The target is Luciferase domain-containing protein.

Target sequence: MSARNAQEKIREEVTKWSGVTVNIHRFGGIEFRLGRRELGHLHGDYQADIPFPIKVRDQLIAEGRAEPHHILPKSGWITFRFRKTSDIQPALELFRLSYELAIKSKVVASQQQVHS

Starting minibinder: MRLYRLSRRQRREIRRAVRERFAEDGIPDGIFDRLLERTYEELEEEGVGEDYLEGAELLFNQLWEEEKAQ

The predicted pose of the binder on its target:
């Protein structure tokens, strides 16, 4: 099951977000980063794997927005499987949440660093 | 129930792969060793088989992000 052009459509949107870069991921996928922090990755048009703090991961699963990760079901990683084109928007929302958490962490670290 | 256990070779491979993947993060050795040990433990609890390198890298990634958030 997949969503036609999901990987390209998601790449187009996510790379518009300030500071985001794209790298090759294992097995021909792509991953998004903010600096050295991975925001998540895609396996073609089939699925997204996205890392979250465990409490956020638990909430997303409870809300039905994500599944436990396909290799690491007890971790903070989630899997989101594409089954139809309308799944692209919910996936973008998950990447946005990962990005917002990453931006929050970067701001905190920068404030601590700047002051000296 | 069958328990997955990492061999000494697998642990060496994981350490090498993780060290390389996060080389530019500048992780202090003491922190690196602690997170790596937790990675081994969590991977064994997950039961990942042939995908152990990918699993370890993702787990270490998560643990490192949690460490930085403290």
């Amino acid at each position: 099951m997949s969503a036609r052009n999901a990987q390209e459509k998601i790449r187009e949107e996510v790379t518009k977000w300030s500071g985001v870069t794209v790298n090759i991921h294992r097995f021909g996928g792509i991953e998004f980063r903010l600096g050295r922090r991975e925001l998540g990755h895609l396996h073609g048009d089939y699925q997204a794997d996205i890392p979250f703090p465990i409490k956020v991961r638990d909430q997303l699963i409870a809300e039905g927005r994500a599944e436990p990760h396909h290799i690491l079901p007890k971790s903070g990683w989630i899997t989101f499987r594409f089954r139809k084109t309308s799944d692209i928007q919910p996936a973008l929302e998950l990447f946005r949440l990962s990005y917002e958490l990453a931006i929050k962490s970067k701001v905190v670290a920068s404030q601590q660093q700047v002051h000296s | 129930m069958r328990l997955y256990r990492l061999s000494r070779r697998q642990r060496r491979e994981i350490r090498r792969a993780v060290r390389e993947r996060f080389a530019e993060d500048g992780i202090p050795d003491g922190i690196f060793d602690r997170l790596l040990e937790r990675t081994y433990e969590e991977l064994e609890e997950e039961g990942v088989g042939e995908d152990y390198l990918e699993g370890a890298e993702l787990l270490f990634n998560q643990l490192w992000e949690e460490e930085k958030a403290q």

Every structure here, and every verdict on whether an edit strengthens or weakens binding, is computed rather than measured.

## Glu57→Gln + Leu59→Met

On binder helix 3, Glu57 forms a salt bridge with target Arg26, and Leu59 touches target Leu72. Is a colleague right that Glu57→Gln + Leu59→Met binds more poorly than the template, our best design so far?

Yes, predicted binding is far weaker, with no reliable bound arrangement. Losing the charge pair may contribute, but this mutant cannot separate the edits.

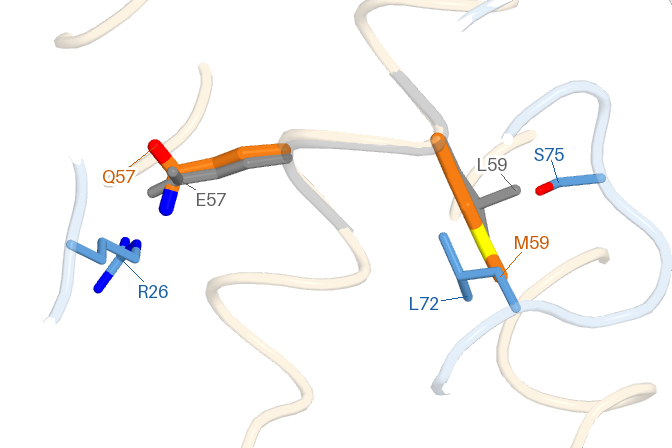
Glu57→Gln + Leu59→Met overlaid on the template's pose, with old side chains gray, new ones orange, and target Arg26, Leu72 and Ser75 blue. Here and below, any dashes link polar atoms that lie close in one sampled model; the description keeps to bonds found in a majority of the models.

## Asp25→Glu + Gln62→Arg

Binder Asp25, on helix 1, pairs with target Arg36, while Gln62, on helix 3, hydrogen-bonds to the backbone of target Phe52. What does Asp25→Glu + Gln62→Arg do to affinity?

It lowers predicted affinity sharply, leaving the binder's placement uncertain. A long, charged arginine may suit the largely nonpolar patch facing position 62 poorly, though either edit could be responsible.

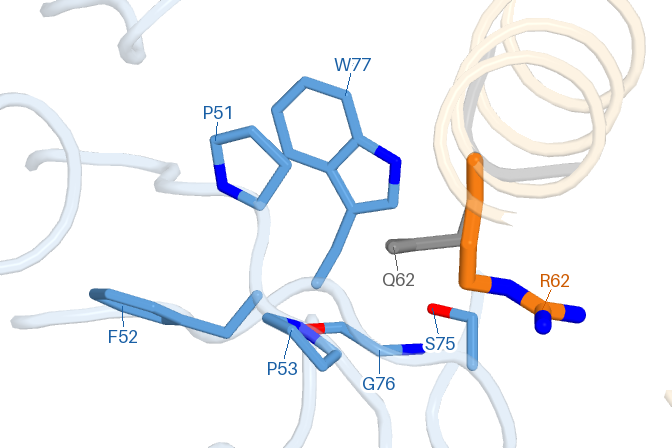
Gln62→Arg overlaid on the template's pose, near target Pro51, Phe52 and Trp77.

## Gln62→Leu

Would swapping the template for Gln62→Leu, which gives up that hydrogen bond to target Phe52, improve our binder?

Yes, an improvement is predicted. Leu62 nestles against target Pro51, Gly76 and Trp77, and covering this nonpolar patch probably outweighs the lost bond. Binder Arg21 also comes near the like-charged target Arg36. This mutant becomes the template.

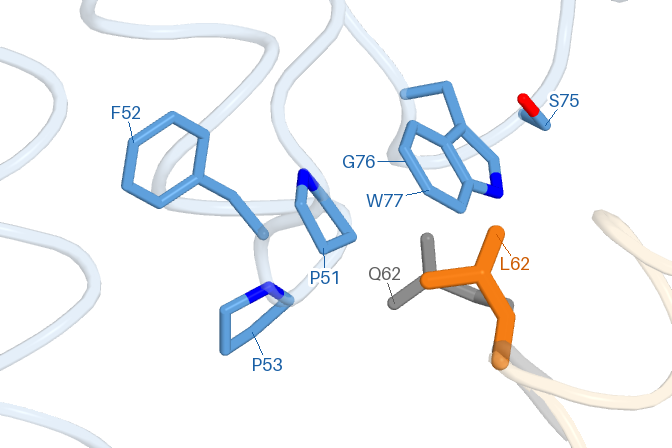
Gln62→Leu beside target Pro51, Phe52, Gly76 and Trp77.

## Glu46→Trp + Leu58→Pro

Binder Glu46, on helix 2, touches target Leu72 and Lys74 and hydrogen-bonds to the backbone of Lys74 and Ser75. Binder Leu58, on helix 3, touches target Leu72 and Trp77, with a backbone hydrogen bond to the latter. Is Glu46→Trp + Leu58→Pro harmful or helpful?

Very harmful, the prediction says, and no convincing complex emerges. Tryptophan cannot accept hydrogen bonds as glutamate does, and proline may distort helix 3.

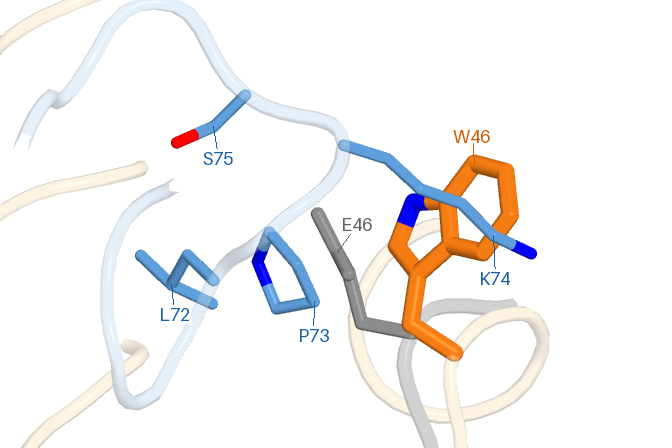
Glu46→Trp overlaid on the template's pose, beside target Leu72 through Ser75.

## Leu58→Trp + Asn61→Phe

Binder Leu58 lies against target Leu72 and Trp77, and Asn61, a helical turn along, hydrogen-bonds to target Glu38. Does Leu58→Trp + Asn61→Phe hurt binding?

Yes, predicted binding suffers greatly, and the binder cannot be placed reliably. The large rings may crowd the target's strands, and phenylalanine cannot replace the hydrogen bond.

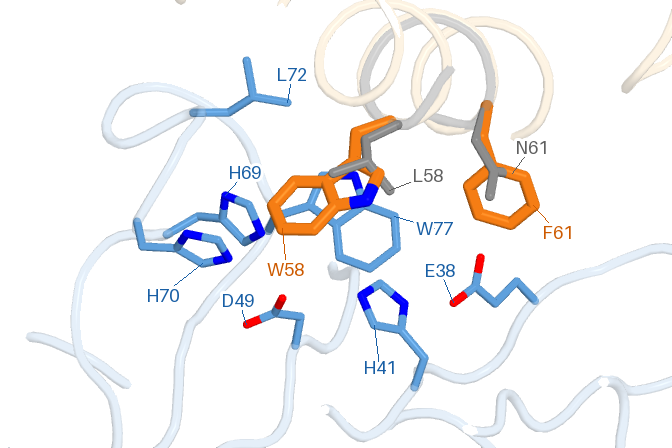
Leu58→Trp + Asn61→Phe overlaid on the template's pose, near target Glu38, His41, Leu72 and Trp77.

## Glu42→Phe

Glu42, on binder helix 2, has no lasting contact with the target. Is it true, as a colleague suspects, that Glu42→Phe weakens binding?

Yes, the mutant is predicted to bind less well, so it is set aside. Phe42 does reach target Lys74 and Ser75, and these added contacts do not explain the decline.

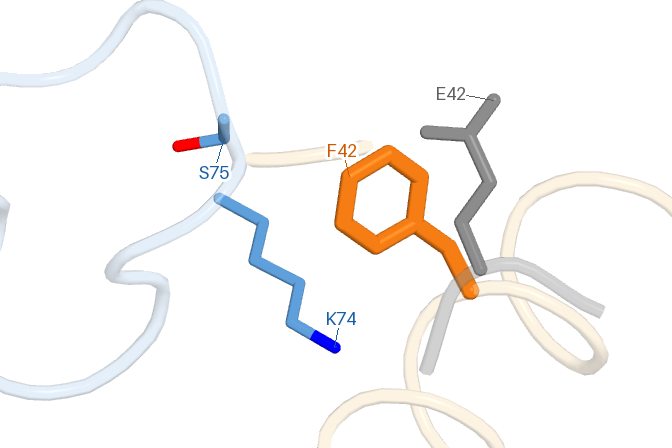
Glu42→Phe beside target Lys74 and Ser75.

## Leu59→Met

Binder Leu59 rests on target Leu72. What does Leu59→Met alone do to affinity?

It raises predicted affinity, and Met59 joins Leu62 in the template. Methionine still touches target Leu72, while binder Leu58 loses that contact and binder Glu54 no longer lies against target Arg26. The flexible, unbranched chain may fit more comfortably. The gain also casts suspicion on Glu57→Gln in the first mutant.

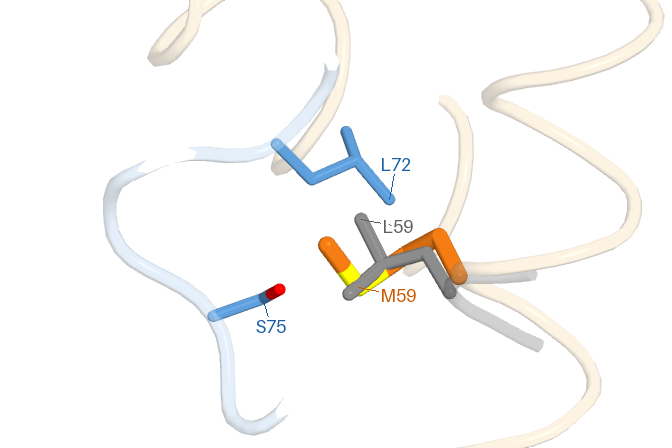
Leu59→Met beside target Leu72 and Ser75.

## Glu54→Leu + Leu58→Arg

On binder helix 3, Glu54 touches target Ile71 near the like-charged Asp49, and Leu58 holds target Trp77. Would moving to Glu54→Leu + Leu58→Arg improve our binder?

No, a large setback is predicted, with no trustworthy binding mode. Burying arginine's charge in leucine's place could be costly, although both edits may contribute.

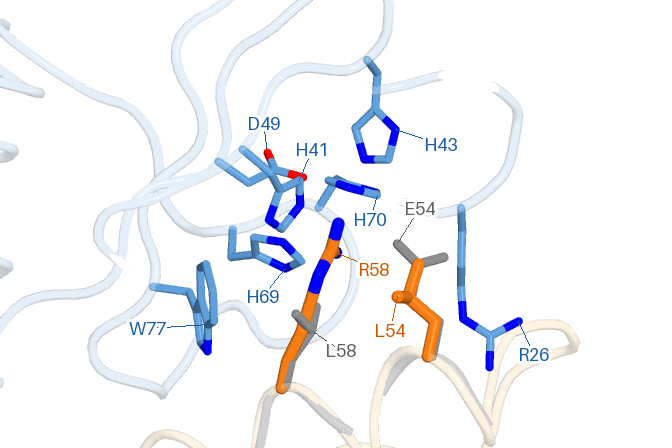
Glu54→Leu + Leu58→Arg overlaid on the template's pose, near target His41, Asp49, His69 and Trp77.

## Val48→Gly

Val48, in the binder loop between helices 2 and 3, leans on target Ile71. Is Val48→Gly harmful or helpful?

Harmful, by prediction. Gly48 keeps no stable contact, and the interface shifts: binder Glu54 and Leu58 gain target Arg26 and His41 respectively, while binder Leu62 loses target Gly76 and binder Glu65 loses its salt bridge to target Arg37. Removing valine probably costs the loop a nonpolar anchor.

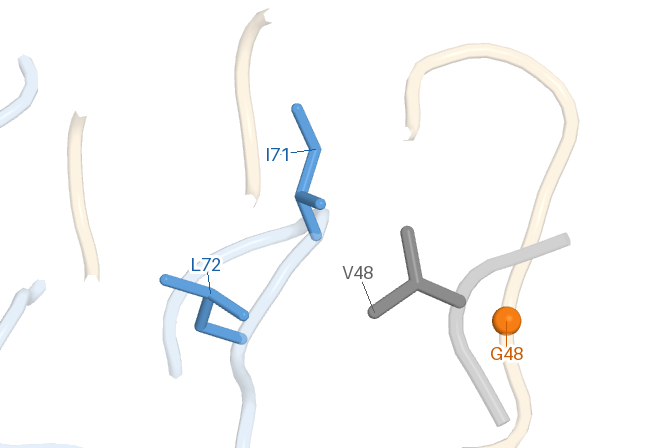
Val48→Gly beside target Ile71 and Leu72.

## Glu42→Phe + Glu57→Asp

Binder Glu42 still has no regular partner, and binder Glu57 pairs with target Arg26. Does Glu42→Phe + Glu57→Asp hurt binding?

No, it is predicted to help, and both edits enter the template. Phe42 covers target Leu72, Lys74 and Ser75, while Asp57 keeps the salt bridge and adds target Phe27. Binder Arg21 now touches target Arg26, though binder Met59 and Asn61 leave target Leu72 and Trp77 respectively. Since Phe42 alone was unfavorable earlier, its value may depend on Asp57 or Met59, or Asp57 may supply the gain.

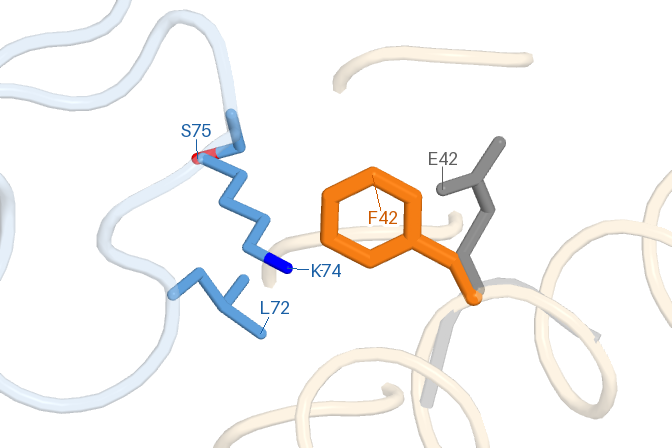
Glu42→Phe beside target Leu72, Lys74 and Ser75.

## Glu54→Val + Glu65→Tyr

Binder Glu54 touches target Phe27 and Ile71 near Asp49, and Glu65, late in binder helix 3, forms a salt bridge with target Arg37. Is a colleague right to expect poorer binding from Glu54→Val + Glu65→Tyr?

Yes, computed binding weakens. Val54 keeps both nonpolar contacts, and Tyr65 still lies against Arg37 but without the charge pair. That loss is a plausible cause, though neither edit is isolated.

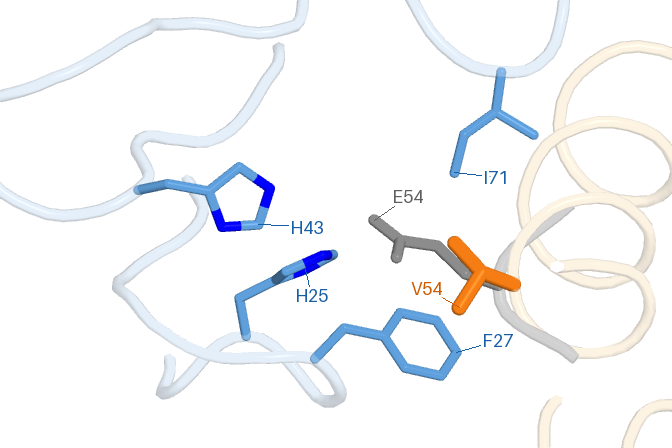
Glu54→Val among target His25, Phe27, His43 and Ile71.

## Arg21→Trp + Leu58→Phe

Arg21, on binder helix 1, forms salt bridges with target Glu31 and Glu38, touches Arg26 and sits near Arg33. Binder Leu58 contacts target Trp77. What does Arg21→Trp + Leu58→Phe do to affinity?

Predicted affinity falls steeply, and no dependable pose is found. Tryptophan cannot make those salt bridges, and phenylalanine may fit poorly in leucine's space.

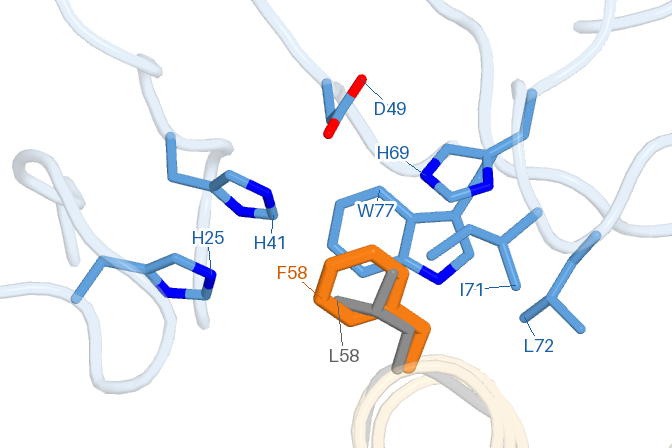
Leu58→Phe among target His41, His69, Leu72 and Trp77.

## Val48→Phe

Binder Val48 sits against target Ile71. Would trading the template for Val48→Phe improve matters?

No, the prediction is a major setback. Despite its size, Phe48 finds no persistent contact, and binder Glu46 loses touch with target Pro73. The ring is probably too bulky to sit where valine does.

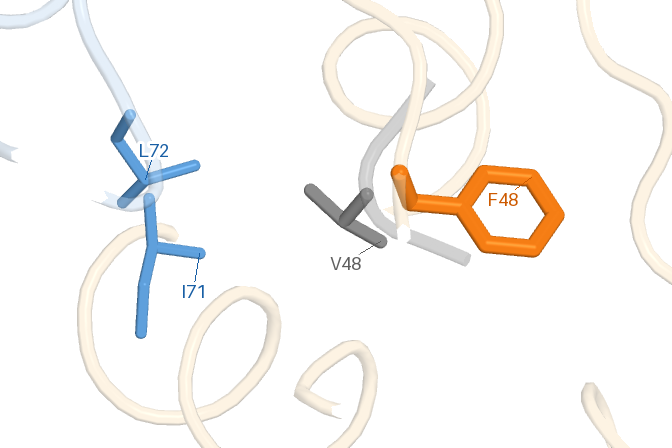
Val48→Phe beside target Ile71 and Leu72.

## Glu24→Asp + Glu46→Gln

Glu24, on binder helix 1, pairs with target Arg36. Binder Glu46 lies along target Leu72, Pro73 and Lys74, hydrogen-bonding to the Lys74 backbone. Is Glu24→Asp + Glu46→Gln harmful or helpful?

Very harmful to modelled binding. Asp24 only grazes Arg36, Gln46 merely touches Lys74 without the hydrogen bond, and binder Leu62 loses target Pro51. Reach at 24 and charge at 46 may both matter, in unknown shares.

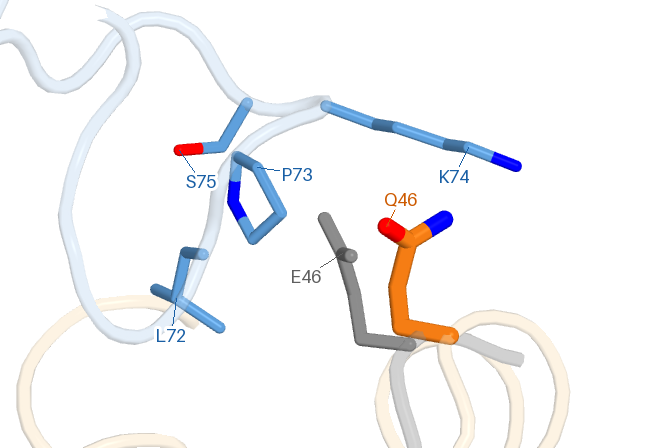
Glu46→Gln beside target Leu72, Pro73, Lys74 and Ser75.

## Leu58→Gln

Binder Leu58 presses against target Trp77 and makes a backbone hydrogen bond to it. Does Leu58→Gln hurt binding?

Yes, predicted binding drops greatly. Yet Gln58 keeps both interactions and adds hydrogen bonds to target His41 and His69. Elsewhere, binder Met59 regains target Leu72 and binder Leu62 loses target Pro51. The new bonds probably fail to repay the cost of stripping water from a polar amide.

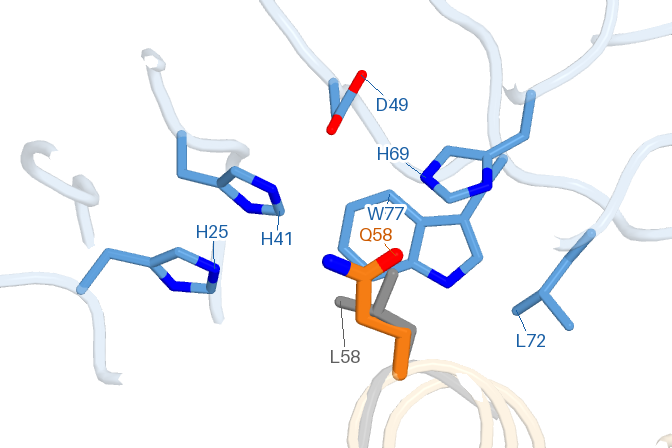
Leu58→Gln among target His41, His69 and Trp77.

## Glu54→Leu

Binder Glu54 contacts target Phe27 and Ile71, with its charge close to target Asp49. A colleague thinks Glu54→Leu binds more poorly than the template; is that so?

Yes, it is predicted to. Leu54 removes the apparent repulsion but keeps only Phe27. Losing Ile71 may contribute, although valine kept that contact in a mutant that also declined, so the contacts may not tell the whole story.

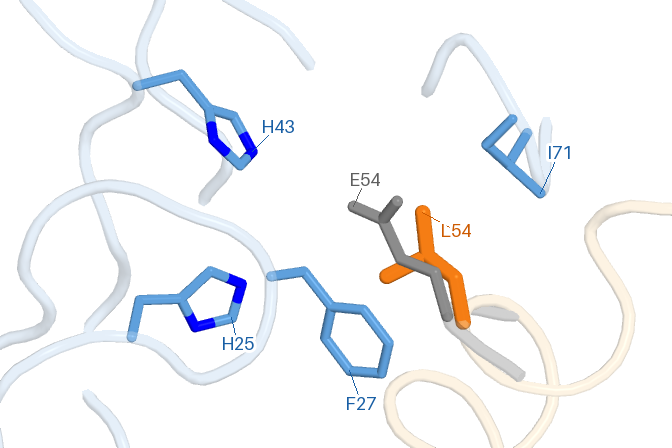
Glu54→Leu among target His25, Phe27, His43 and Ile71.

## Arg21→Val + Glu54→Leu

Binder Arg21 bridges target Glu31 and Glu38, while binder Glu54 meets target Phe27 and Ile71. What does Arg21→Val + Glu54→Leu do to affinity?

It lowers expected affinity greatly. Val21 touches target Arg26 and makes a backbone hydrogen bond to Arg36, and Leu54 keeps both nonpolar partners. The fall exceeds that for Glu54→Leu alone, suggesting that arginine's lost salt bridges matter.

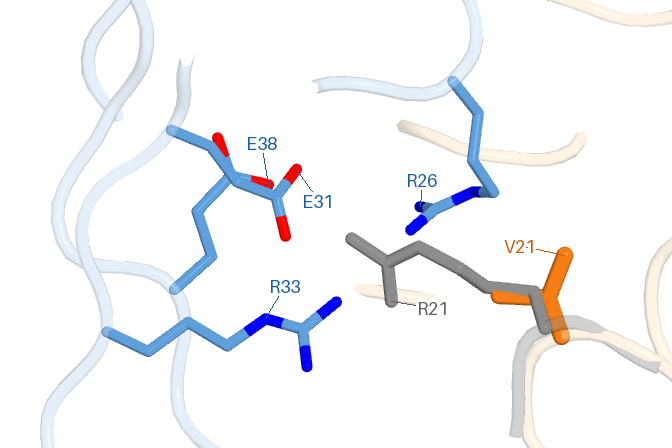
Arg21→Val near target Arg26, Glu31, Arg33 and Glu38.

## Glu24→Tyr + Glu54→Asp

Binder Glu24 pairs with target Arg36, and binder Glu54 reaches target Phe27 and Ile71. Would Glu24→Tyr + Glu54→Asp improve on the template?

No, predicted binding is much poorer, and the docking becomes uncertain. Tyrosine gives up the salt bridge, and aspartate offers less side chain for packing; either could be the cause.

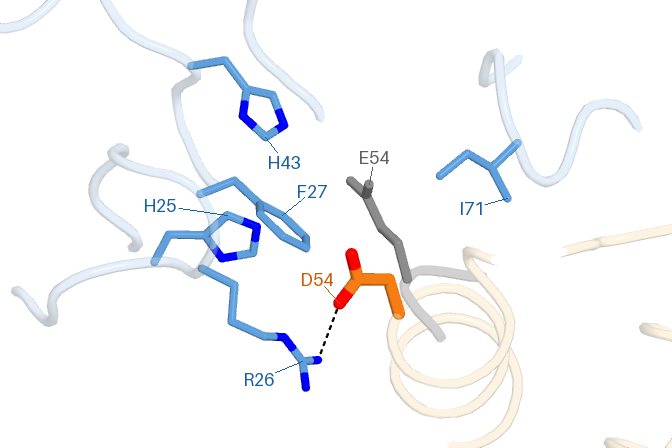
Glu54→Asp near target Arg26, Phe27, His43 and Ile71.

## Val48→Leu

Binder Val48 contacts target Ile71. Is Val48→Leu, which adds just one carbon, harmful or helpful?

Harmful, as computed, although Leu48 still touches Ile71. The contacts offer no explanation; perhaps valine's compact, branched shape suits the loop better.

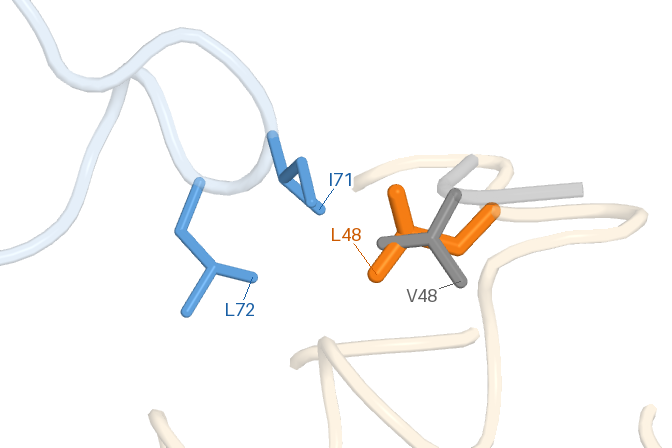
Val48→Leu beside target Ile71 and Leu72.

## What this target wants

The best design carries Glu42→Phe + Glu57→Asp + Leu59→Met + Gln62→Leu. It is predicted to bind far better than the start, with a confidently modelled interface.

Final sequence: MRLYRLSRRQRREIRRAVRERFAEDGIPDGIFDRLLERTYEFLEEEGVGEDYLEGADLMFNLLWEEEKAQ

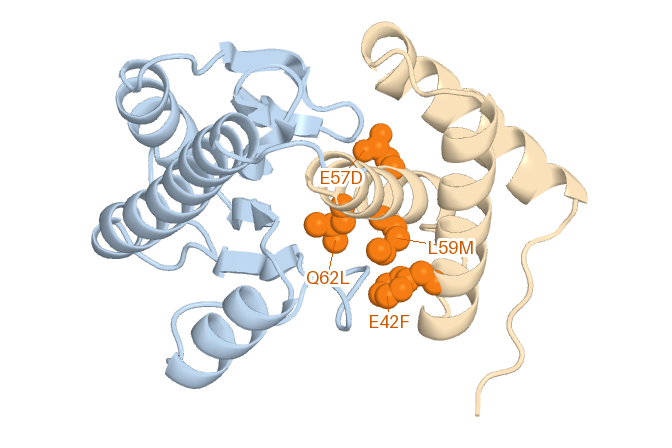
The final complex, with the target pale blue, the binder pale orange and side chains that differ from the start as orange spheres.

The predictions favor a nonpolar center on binder helix 3, with Leu58 against target Trp77 and Leu62 over target Pro51, Gly76 and Trp77. Methionine is favored at 59, though it ends without a steady target contact. Along the target loop from Ile71 to Ser75, they favor binder Val48 and a hydrogen-bonding Glu46, with Phe42 succeeding only in the company of Asp57 and Met59.

Around this center, they favor complementary charges: binder Arg21 for target Glu31 and Glu38, binder Glu24 and Asp25 for target Arg36, binder Asp57 for target Arg26, and binder Glu65 for target Arg37. Binder Asn61 adds a hydrogen bond to target Glu38. The evidence for these residues and for Glu46 comes from paired edits, so it is less certain.

The predictions argue against shrinking or enlarging binder Val48, replacing Glu54 merely because it sits near another acid, and making position 58 polar, even for extra hydrogen bonds. Aromatic, charged and proline replacements at 58 also fare badly, though always alongside a second edit.